Reading mutations in a minibinder against rodent KHDC1L

The target is KH domain containing 1 like, a rodent protein, and the sequence used here may represent just one domain of it.

Target sequence: MSTLGKKAWWTLPENFHSPLVLYMEEDLEKHIFGQGDEYLHSIEVHSHTLIQLEPWFTATGQTRVIVVGPPRARKWLLSMIRSLGSRDWCCQDQ

The site spans helices, strands and loops. It offers an aromatic patch (Trp9, Trp10, Phe16), hydrophobic strand residues (Leu50, Ile66, Val68) and polar groups such as Asp37, Glu44, Gln52 and Glu54. The binder is a 72-residue miniprotein that meets it with two helices.

Starting binder: PSLSQQLKKLTSHIFTLMEMYKGTKDEKKLKRLLSEVYQIRRSKASPERKERRLEKVRRKADKLEAKYYANN

Folding the sequences together gives this model.
């Protein structure tokens, strides 16, 4: 439990500036956030972000992901997502 | 519609309005509305109380949308 500050990040308007927008393949989205978004809340709390998942129905079936939060939190989350995407949770390199 | 789906739709609506109002004073109001939605999502309050708070946020977002089209 953090007691260092009384002001949560979401009470600061500057943390809602310039949302991070990315597009994610459905398989990666389900891997990260779960089939029914069951991991989404836990990830938001852990990463100190608000994460909006919007189904983006293109010919490829991508999901639009919008991330709001402190700049360093958004950069960390993006780095994590990119790392997971490059390492495919299917582990086909065996 | 579930509370989760209602919050998801409202969040999308607020993001759209933030882009429409980019660079204006009203963008800050929309950022505050987004903060309220996040607070509702994190709240341990009853679903009924969360829906009441959500409806207040929705009405404020709808007023800003109406204002945009009235001025443009």
């Amino acid at each position: 439990m953090s007691t260092l500050g009384k002001k949560a990040w979401w009470t600061l308007p500057e943390n809602f500036h310039s949302p991070l927008v990315l597009y994610m393949e459905e398989d990666l989205e389900k891997h990260i956030f779960g089939q029914g978004d069951e991991y989404l809340h836990s990830i938001e709390v852990h990463s100190h972000t608000l994460i909006q998942l919007e189904p983006w129905f293109t010919a490829t079936g991508q999901t639009r992901v919008i991330v709001v939060g402190p700049p360093r939190a958004r950069k960390w989350l993006l780095s994590m997502i990119r790392s997971l995407g490059s390492r495919d949770w299917c582990c086909q390199d065996q | 519609p579930s509370l989760s789906q209602q919050l998801k739709k409202l969040t999308s609506h607020i993001f759209t309005l933030m882009e429409m109002y980019k660079g204006t004073k009203d963008e800050k109001k929309l950022k505050r509305l987004l903060s309220e939605v996040y607070q509702i999502r994190r709240s341990k309050a009853s679903p009924e109380r969360k829906e009441r708070r959500l409806e207040k946020v929705r009405r404020k977002a709808d007023k800003l949308e109406a204002k945009y089209y009235a001025n443009n």

All structures and outcomes here come from computation, with no affinity measured. Each trial mutates the template, meaning the best design so far. Mutations always refer to the binder.

Problem: Trial 1 claims that the L34V variant and the template are predicted to bind about equally. True or false?

Solution: False; the variant is predicted to bind worse. Leu34, on the binder's second helix, packs against target Phe16 and Leu50. Valine is shorter and may not reach them, though the variant has no reliable pose to confirm this. Leucine stays.

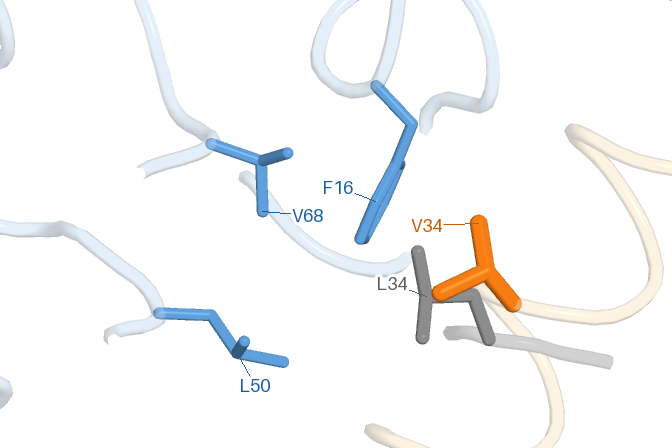
L34V near target Phe16, Leu50 and Val68, with the old side chain gray, the new one orange and target residues blue. In every panel, a dashed line is a polar contact in that particular model; only those that persist from model to model count as bonds in the text.

Problem: In trial 2, does T11S leave predicted binding better or worse than the template's?

Solution: Worse. Thr11, on the binder's first helix, rests against target Gln52. Serine keeps the hydroxyl but lacks the methyl, which probably contributes packing. The variant's placement is uncertain, and threonine stays.

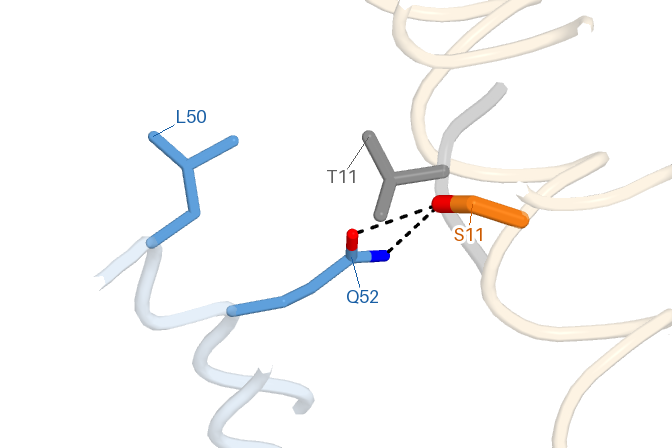
T11S beside target Leu50 and Gln52.

Problem: What do K8L and F15A, paired in trial 3, do to the modelled strength of the complex?

Solution: They weaken it greatly in the model, and both are dropped. On the binder's first helix, Lys8 makes a salt bridge with target Asp37 and a backbone hydrogen bond to Gln52, while Phe15 covers target Pro19, Gln52, Ile66 and Val68. The pair removes a charge and a broad ring, leaving no dependable pose. This trial cannot divide the cost between them.

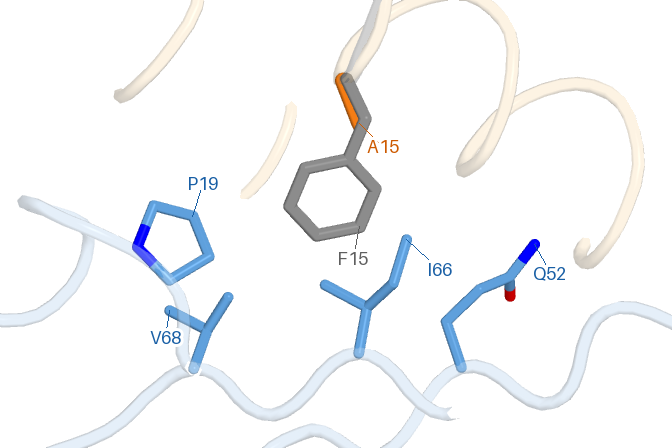
F15A laid onto the earlier design's pose, with target Pro19, Gln52, Ile66 and Val68.

Problem: Does the R41L variant of trial 4 gain or lose predicted affinity?

Solution: It loses a great deal of predicted affinity. Arg41, on the binder's second helix, forms a salt bridge with target Glu44. Leucine has neither the charge nor the reach, a likely explanation even though the variant cannot be placed with confidence. Arginine stays.

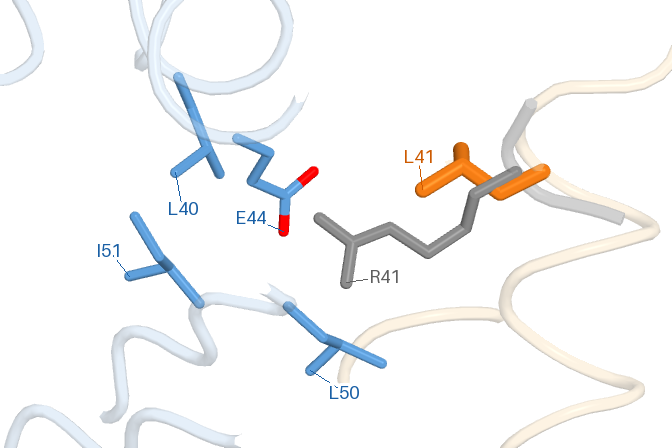
R41L laid onto the earlier design's pose, with target Leu40, Glu44, Leu50 and Ile51.

Problem: How does S35T, in trial 5, look for binding?

Solution: Poor; predicted binding deteriorates. Ser35, on the binder's second helix, hydrogen bonds to the backbone of target Trp10 and touches Phe16. Threonine retains a hydroxyl, so its extra methyl may be crowding a tight spot. No trustworthy pose emerges, and the template is unchanged.

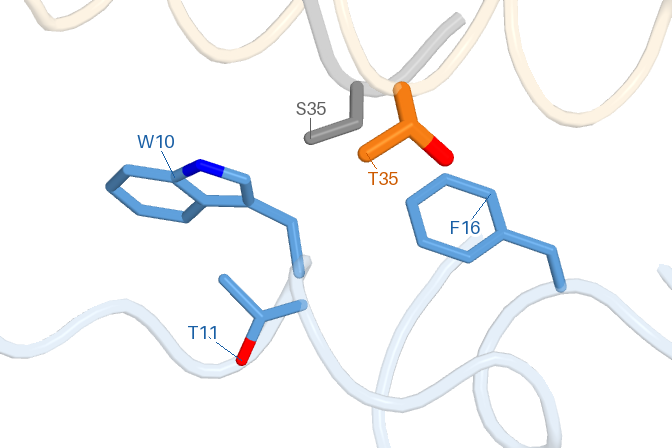
S35T near target Trp10, Thr11 and Phe16.

Problem: Trial 6 claims that K8L alone leaves predicted binding about equal to the template's. True or false?

Solution: False; predicted binding is far worse, with no reliable pose. Leucine cannot replace the binder lysine's salt bridge to target Asp37, and a greasy side chain probably suits this polar area badly. K8L is rejected. Since it does heavy damage alone, trial 3 tells us little about F15A.

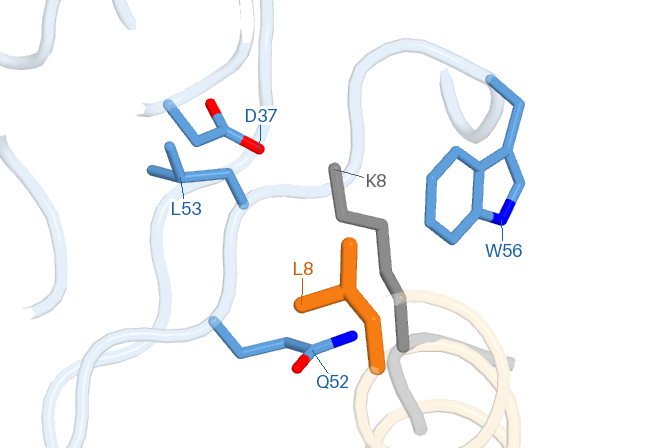
K8L near target Asp37, Gln52, Leu53 and Trp56.

Problem: In trial 7, is the L34I variant expected to bind better or worse than the template?

Solution: Worse, by prediction, and again the pose is uncertain. Isoleucine matches leucine in size but, like valine, branches next to the backbone. That suggests shape matters for fitting against target Phe16 and Leu50. The binder keeps Leu34.

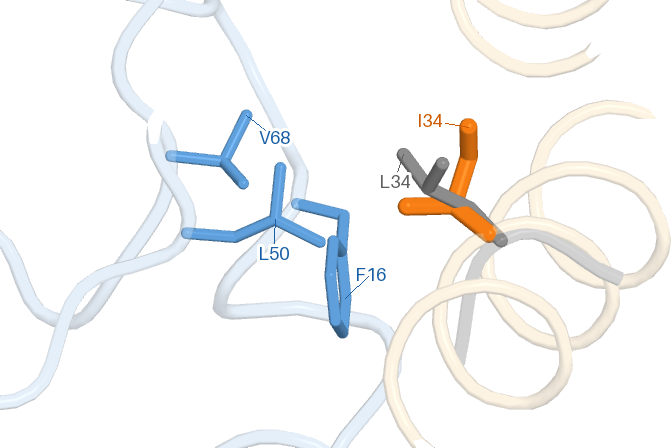
L34I near target Phe16, Leu50 and Val68.

Problem: What do K31A and Y38F, combined in trial 8, do to the predicted strength of the complex?

Solution: Nothing notable in the prediction, so the template stays. Both sit on the binder's second helix. Ala31 still touches target Phe16 but loses lysine's packing and hydrogen bond with His17. Phe38 keeps the ring against target Trp9, Trp10 and Leu50 and adds Phe16, while giving up Thr49 and the hydrogen bond to its backbone.

Binder Lys8 also loses its salt bridge. These polar contacts seem dispensable here, although the mutations could be offsetting each other.

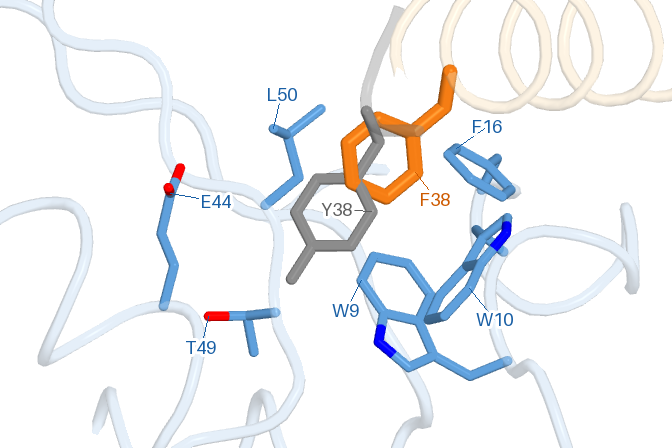
Y38F among target Trp9, Trp10, Phe16, Glu44, Thr49 and Leu50.

Problem: Does the Q39E variant of trial 9 gain or lose predicted affinity?

Solution: It gains predicted affinity and becomes the template. Gln39, on the binder's second helix, packs against target Trp10. Glutamate keeps that contact and adds a hydrogen bond to the same residue. A carboxylate is a good acceptor, which may help in this particular design.

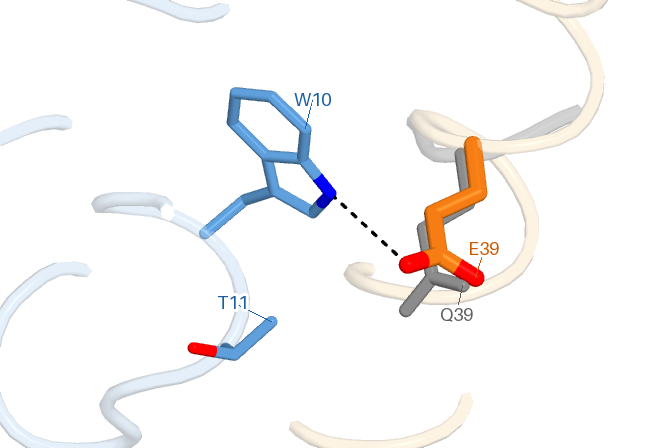
Q39E beside target Trp10 and Thr11.

Problem: How does R42M look for binding in trial 10?

Solution: Poor; modelled binding declines. Arg42, on the binder's second helix, lies against target Trp10, whereas methionine touches Val45 instead. Arginine often pairs well with aromatic rings, but the swap of partners does not by itself establish the cause. Arginine stays.

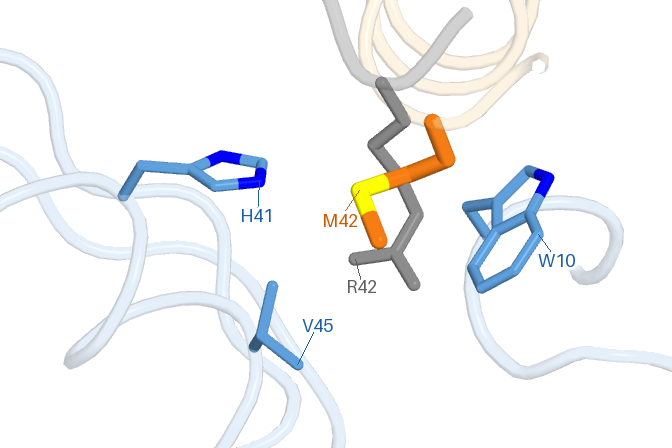
R42M near target Trp10, His41 and Val45.

Problem: Trial 11 claims that the K31Q variant and the template are predicted to bind about equally. True or false?

Solution: False; the variant is predicted to bind worse and is set aside. In this template, binder Lys31 packs against target Pro13 and Phe16. Glutamine keeps Phe16 and trades Pro13 for packing and a hydrogen bond with His17. Binder Arg32 picks up Pro13, while Leu34 loses target Leu50. The contacts give no clear cause, but a new hydrogen bond evidently guarantees nothing.

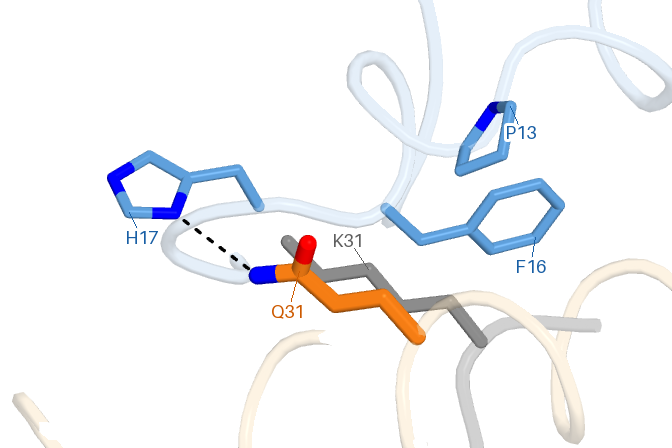
K31Q near target Pro13, Phe16 and His17.

Problem: In trial 12, does S35G leave predicted binding better or worse than the template's?

Solution: Better, and S35G joins Q39E in the template. Glycine gives up serine's hydrogen bond and only grazes target Trp10 and Phe16. Meanwhile binder Lys28 reaches target Pro13, and binder Arg41 gains a hydrogen bond to the backbone of target Ile51. Glycine usually costs helix stability, but here removing the side chain may let the helix settle closer. That reading also fits the setback with bulkier threonine.

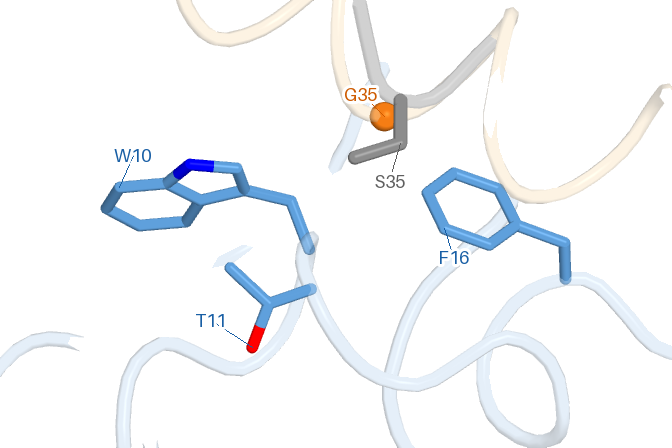
S35G near target Trp10, Thr11 and Phe16.

Problem: What do L34M and Y38F, together in trial 13, do to the modelled strength of the complex?

Solution: They weaken it sharply in the model, and neither is kept. Binder Met34 holds target Phe16 but loses Leu50. Phe38 retains target Trp9, Trp10, Glu44 and Leu50 but loses Thr49 and its backbone hydrogen bond. Elsewhere, binder Phe15 leaves Leu50 and Lys8 meets target Trp56. Since Y38F was tolerated in trial 8, methionine is the tempting suspect, but the backgrounds differ and neither mutation is isolated.

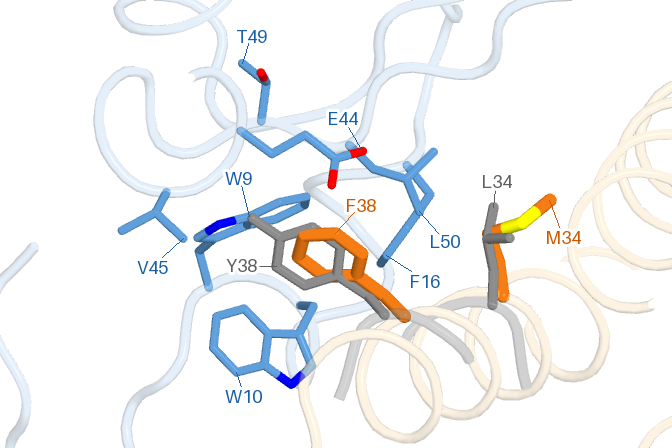
Y38F and L34M with target Trp9, Trp10, Phe16, Glu44, Thr49 and Leu50.

Problem: Does the trial 14 variant, with F15I and E39D, gain or lose predicted affinity?

Solution: It loses predicted affinity by a wide margin. Binder Phe15 spans target Pro19, Leu50, Gln52, Ile66 and Val68, while isoleucine reaches only Pro19. Binder Asp39 hydrogen bonds to target Trp10, which Glu39 now scarcely touches. Binder Ser12 also gains a hydrogen bond to target Gln52, and Leu34 meets target Val68. Lost ring packing is a plausible cause, though the pairing prevents proof. Both mutations are dropped.

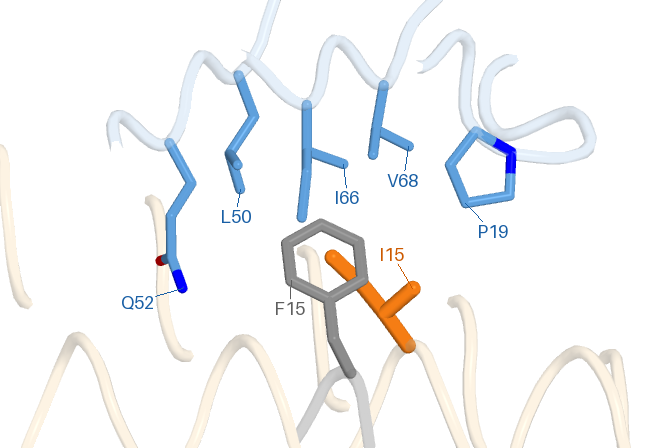
F15I near target Pro19, Leu50, Gln52, Ile66 and Val68.

Problem: How does K8F look for binding in trial 15?

Solution: Very poor; predicted binding falls steeply, and no convincing pose remains. Like leucine, phenylalanine puts an uncharged hydrophobe where lysine met target Asp37 and Gln52. Trial 8 lost the salt bridge without an overall penalty, so lysine's flexibility and polarity may matter beyond that bond. Lysine stays.

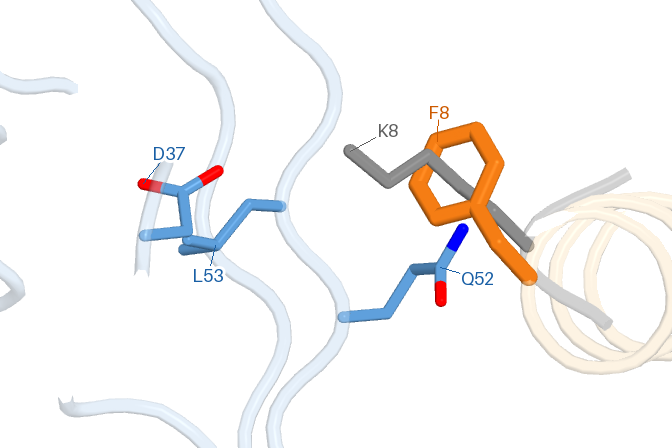
K8F near target Asp37, Gln52 and Leu53.

Problem: Trial 16 claims that R42M, now made alongside Gly35, leaves predicted binding about equal to the template's. True or false?

Solution: True, about equal in the prediction, so the template stands. Methionine again leaves target Trp10, this time for His41 and Glu44. Binder Lys8 gains target Trp56, while Tyr38 loses target Thr49 and Arg41 loses its bond to target Ile51. Compared with trial 10, this shows that a mutation's effect can depend on the surrounding design.

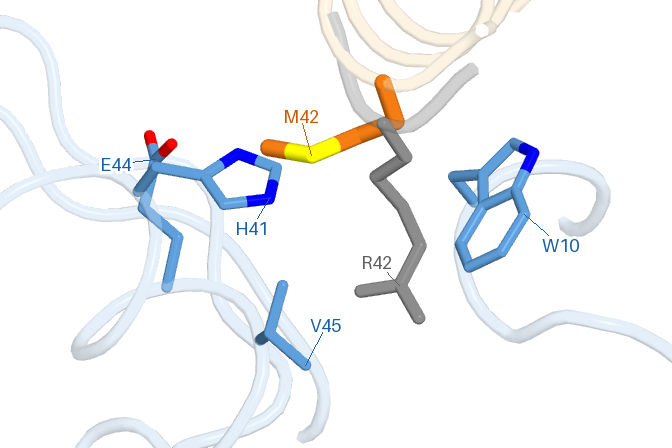
R42M near target Trp10, His41, Glu44 and Val45.

Problem: In trial 17, is the R42E variant expected to bind better or worse than the template?

Solution: Worse, by prediction, so arginine remains. Glutamate trades packing on target Trp10 for a hydrogen bond to His41. Binder Lys31 gains a hydrogen bond to target His17, but Leu34 loses target Leu50 and Tyr38 loses target Thr49. A negative charge near target Glu44 may be unwelcome, which would fit neutral methionine being tolerated in the same template.

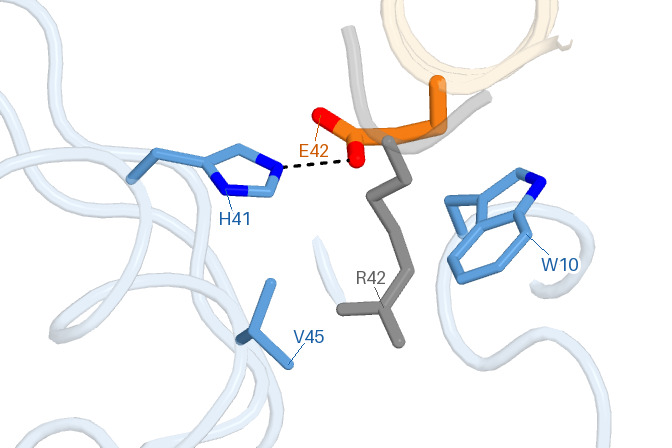
R42E near target Trp10, His41 and Val45.

Problem: What does S12V, in trial 18, do to the predicted strength of the complex?

Solution: It weakens the predicted complex severely and is rejected. Ser12, on the binder's first helix, hydrogen bonded to target Glu54 at the start, and now only brushes Gln52, Glu54 and Trp56. Such light contact does not explain so large a loss. Branched, nonpolar valine may crowd this area, but its pose is too uncertain to tell.

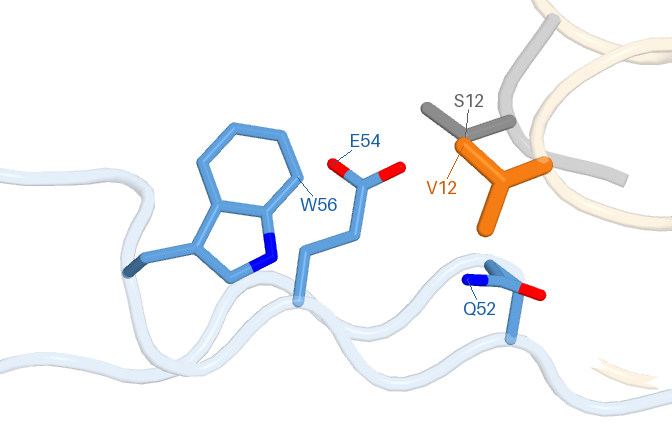
S12V near target Gln52, Glu54 and Trp56.

Problem: Does the trial 19 variant, with K28I and E39V, gain or lose predicted affinity?

Solution: It gains predicted affinity, and both mutations are kept. On the binder's second helix, Ile28 packs against target Pro13 as lysine did, and Val39, like glutamate, hardly touches target Trp10. Binder Lys31 gains packing and a hydrogen bond with target His17. Binder Phe15 and Leu34 lose target Leu50, and Tyr38 loses its hydrogen bond to target Thr49.

Isoleucine is a natural partner for a proline ring, but the contacts do not clearly explain the gain, and neither mutation can take sole credit.

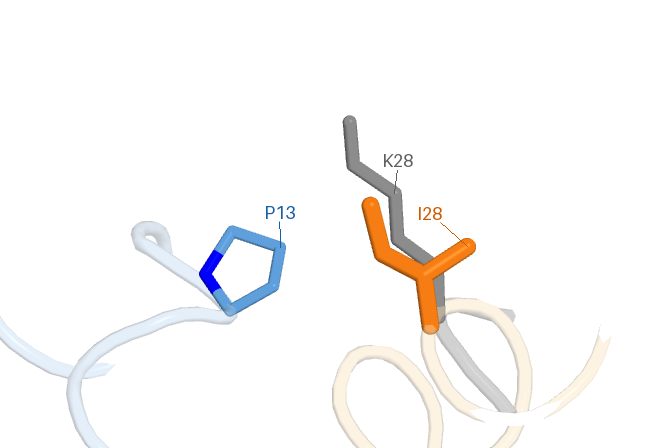
K28I beside target Pro13.

This variant is the best design overall. It differs from the start by K28I, S35G and Q39V, the last reached by way of glutamate. It is predicted to bind far better than the starting design, with a confidently modelled interface.

Final binder: PSLSQQLKKLTSHIFTLMEMYKGTKDEIKLKRLLGEVYVIRRSKASPERKERRLEKVRRKADKLEAKYYANN

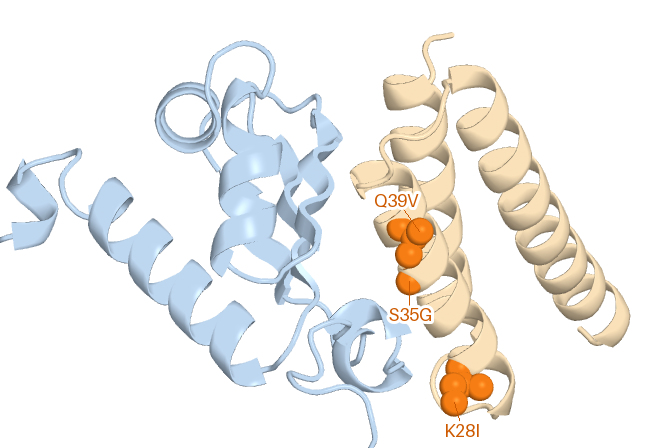
The whole final complex, with the target pale blue, the binder pale orange and side chains that differ from the start as orange spheres.

So what does this target want? The predictions favor a hydrophobic center on the binder: Phe15 over target Pro19, Ile66 and Val68, Leu34 against target Phe16, and an aromatic ring at position 38 against target Trp9, Trp10 and Leu50. The evidence for positions 15 and 38 comes only from paired mutations. Around that center, they favor positively charged Lys8 and Arg41 facing target Asp37 and Glu44, Thr11 against target Gln52, small polar Ser12 near target Glu54, and glycine at position 35.

The binder's edges look more adaptable. Ile28 and Val39 do well together, lysine is preferred to glutamine at 31, and methionine at 42 at best matches arginine. The predictions argue against the hydrophobic replacements tried at 8, 12 and 41, valine or isoleucine at 34, extra bulk at 35 and a negative charge at 42. Overall they appear to favor a close fit, with the charged partners preserved, over simply adding hydrogen bonds.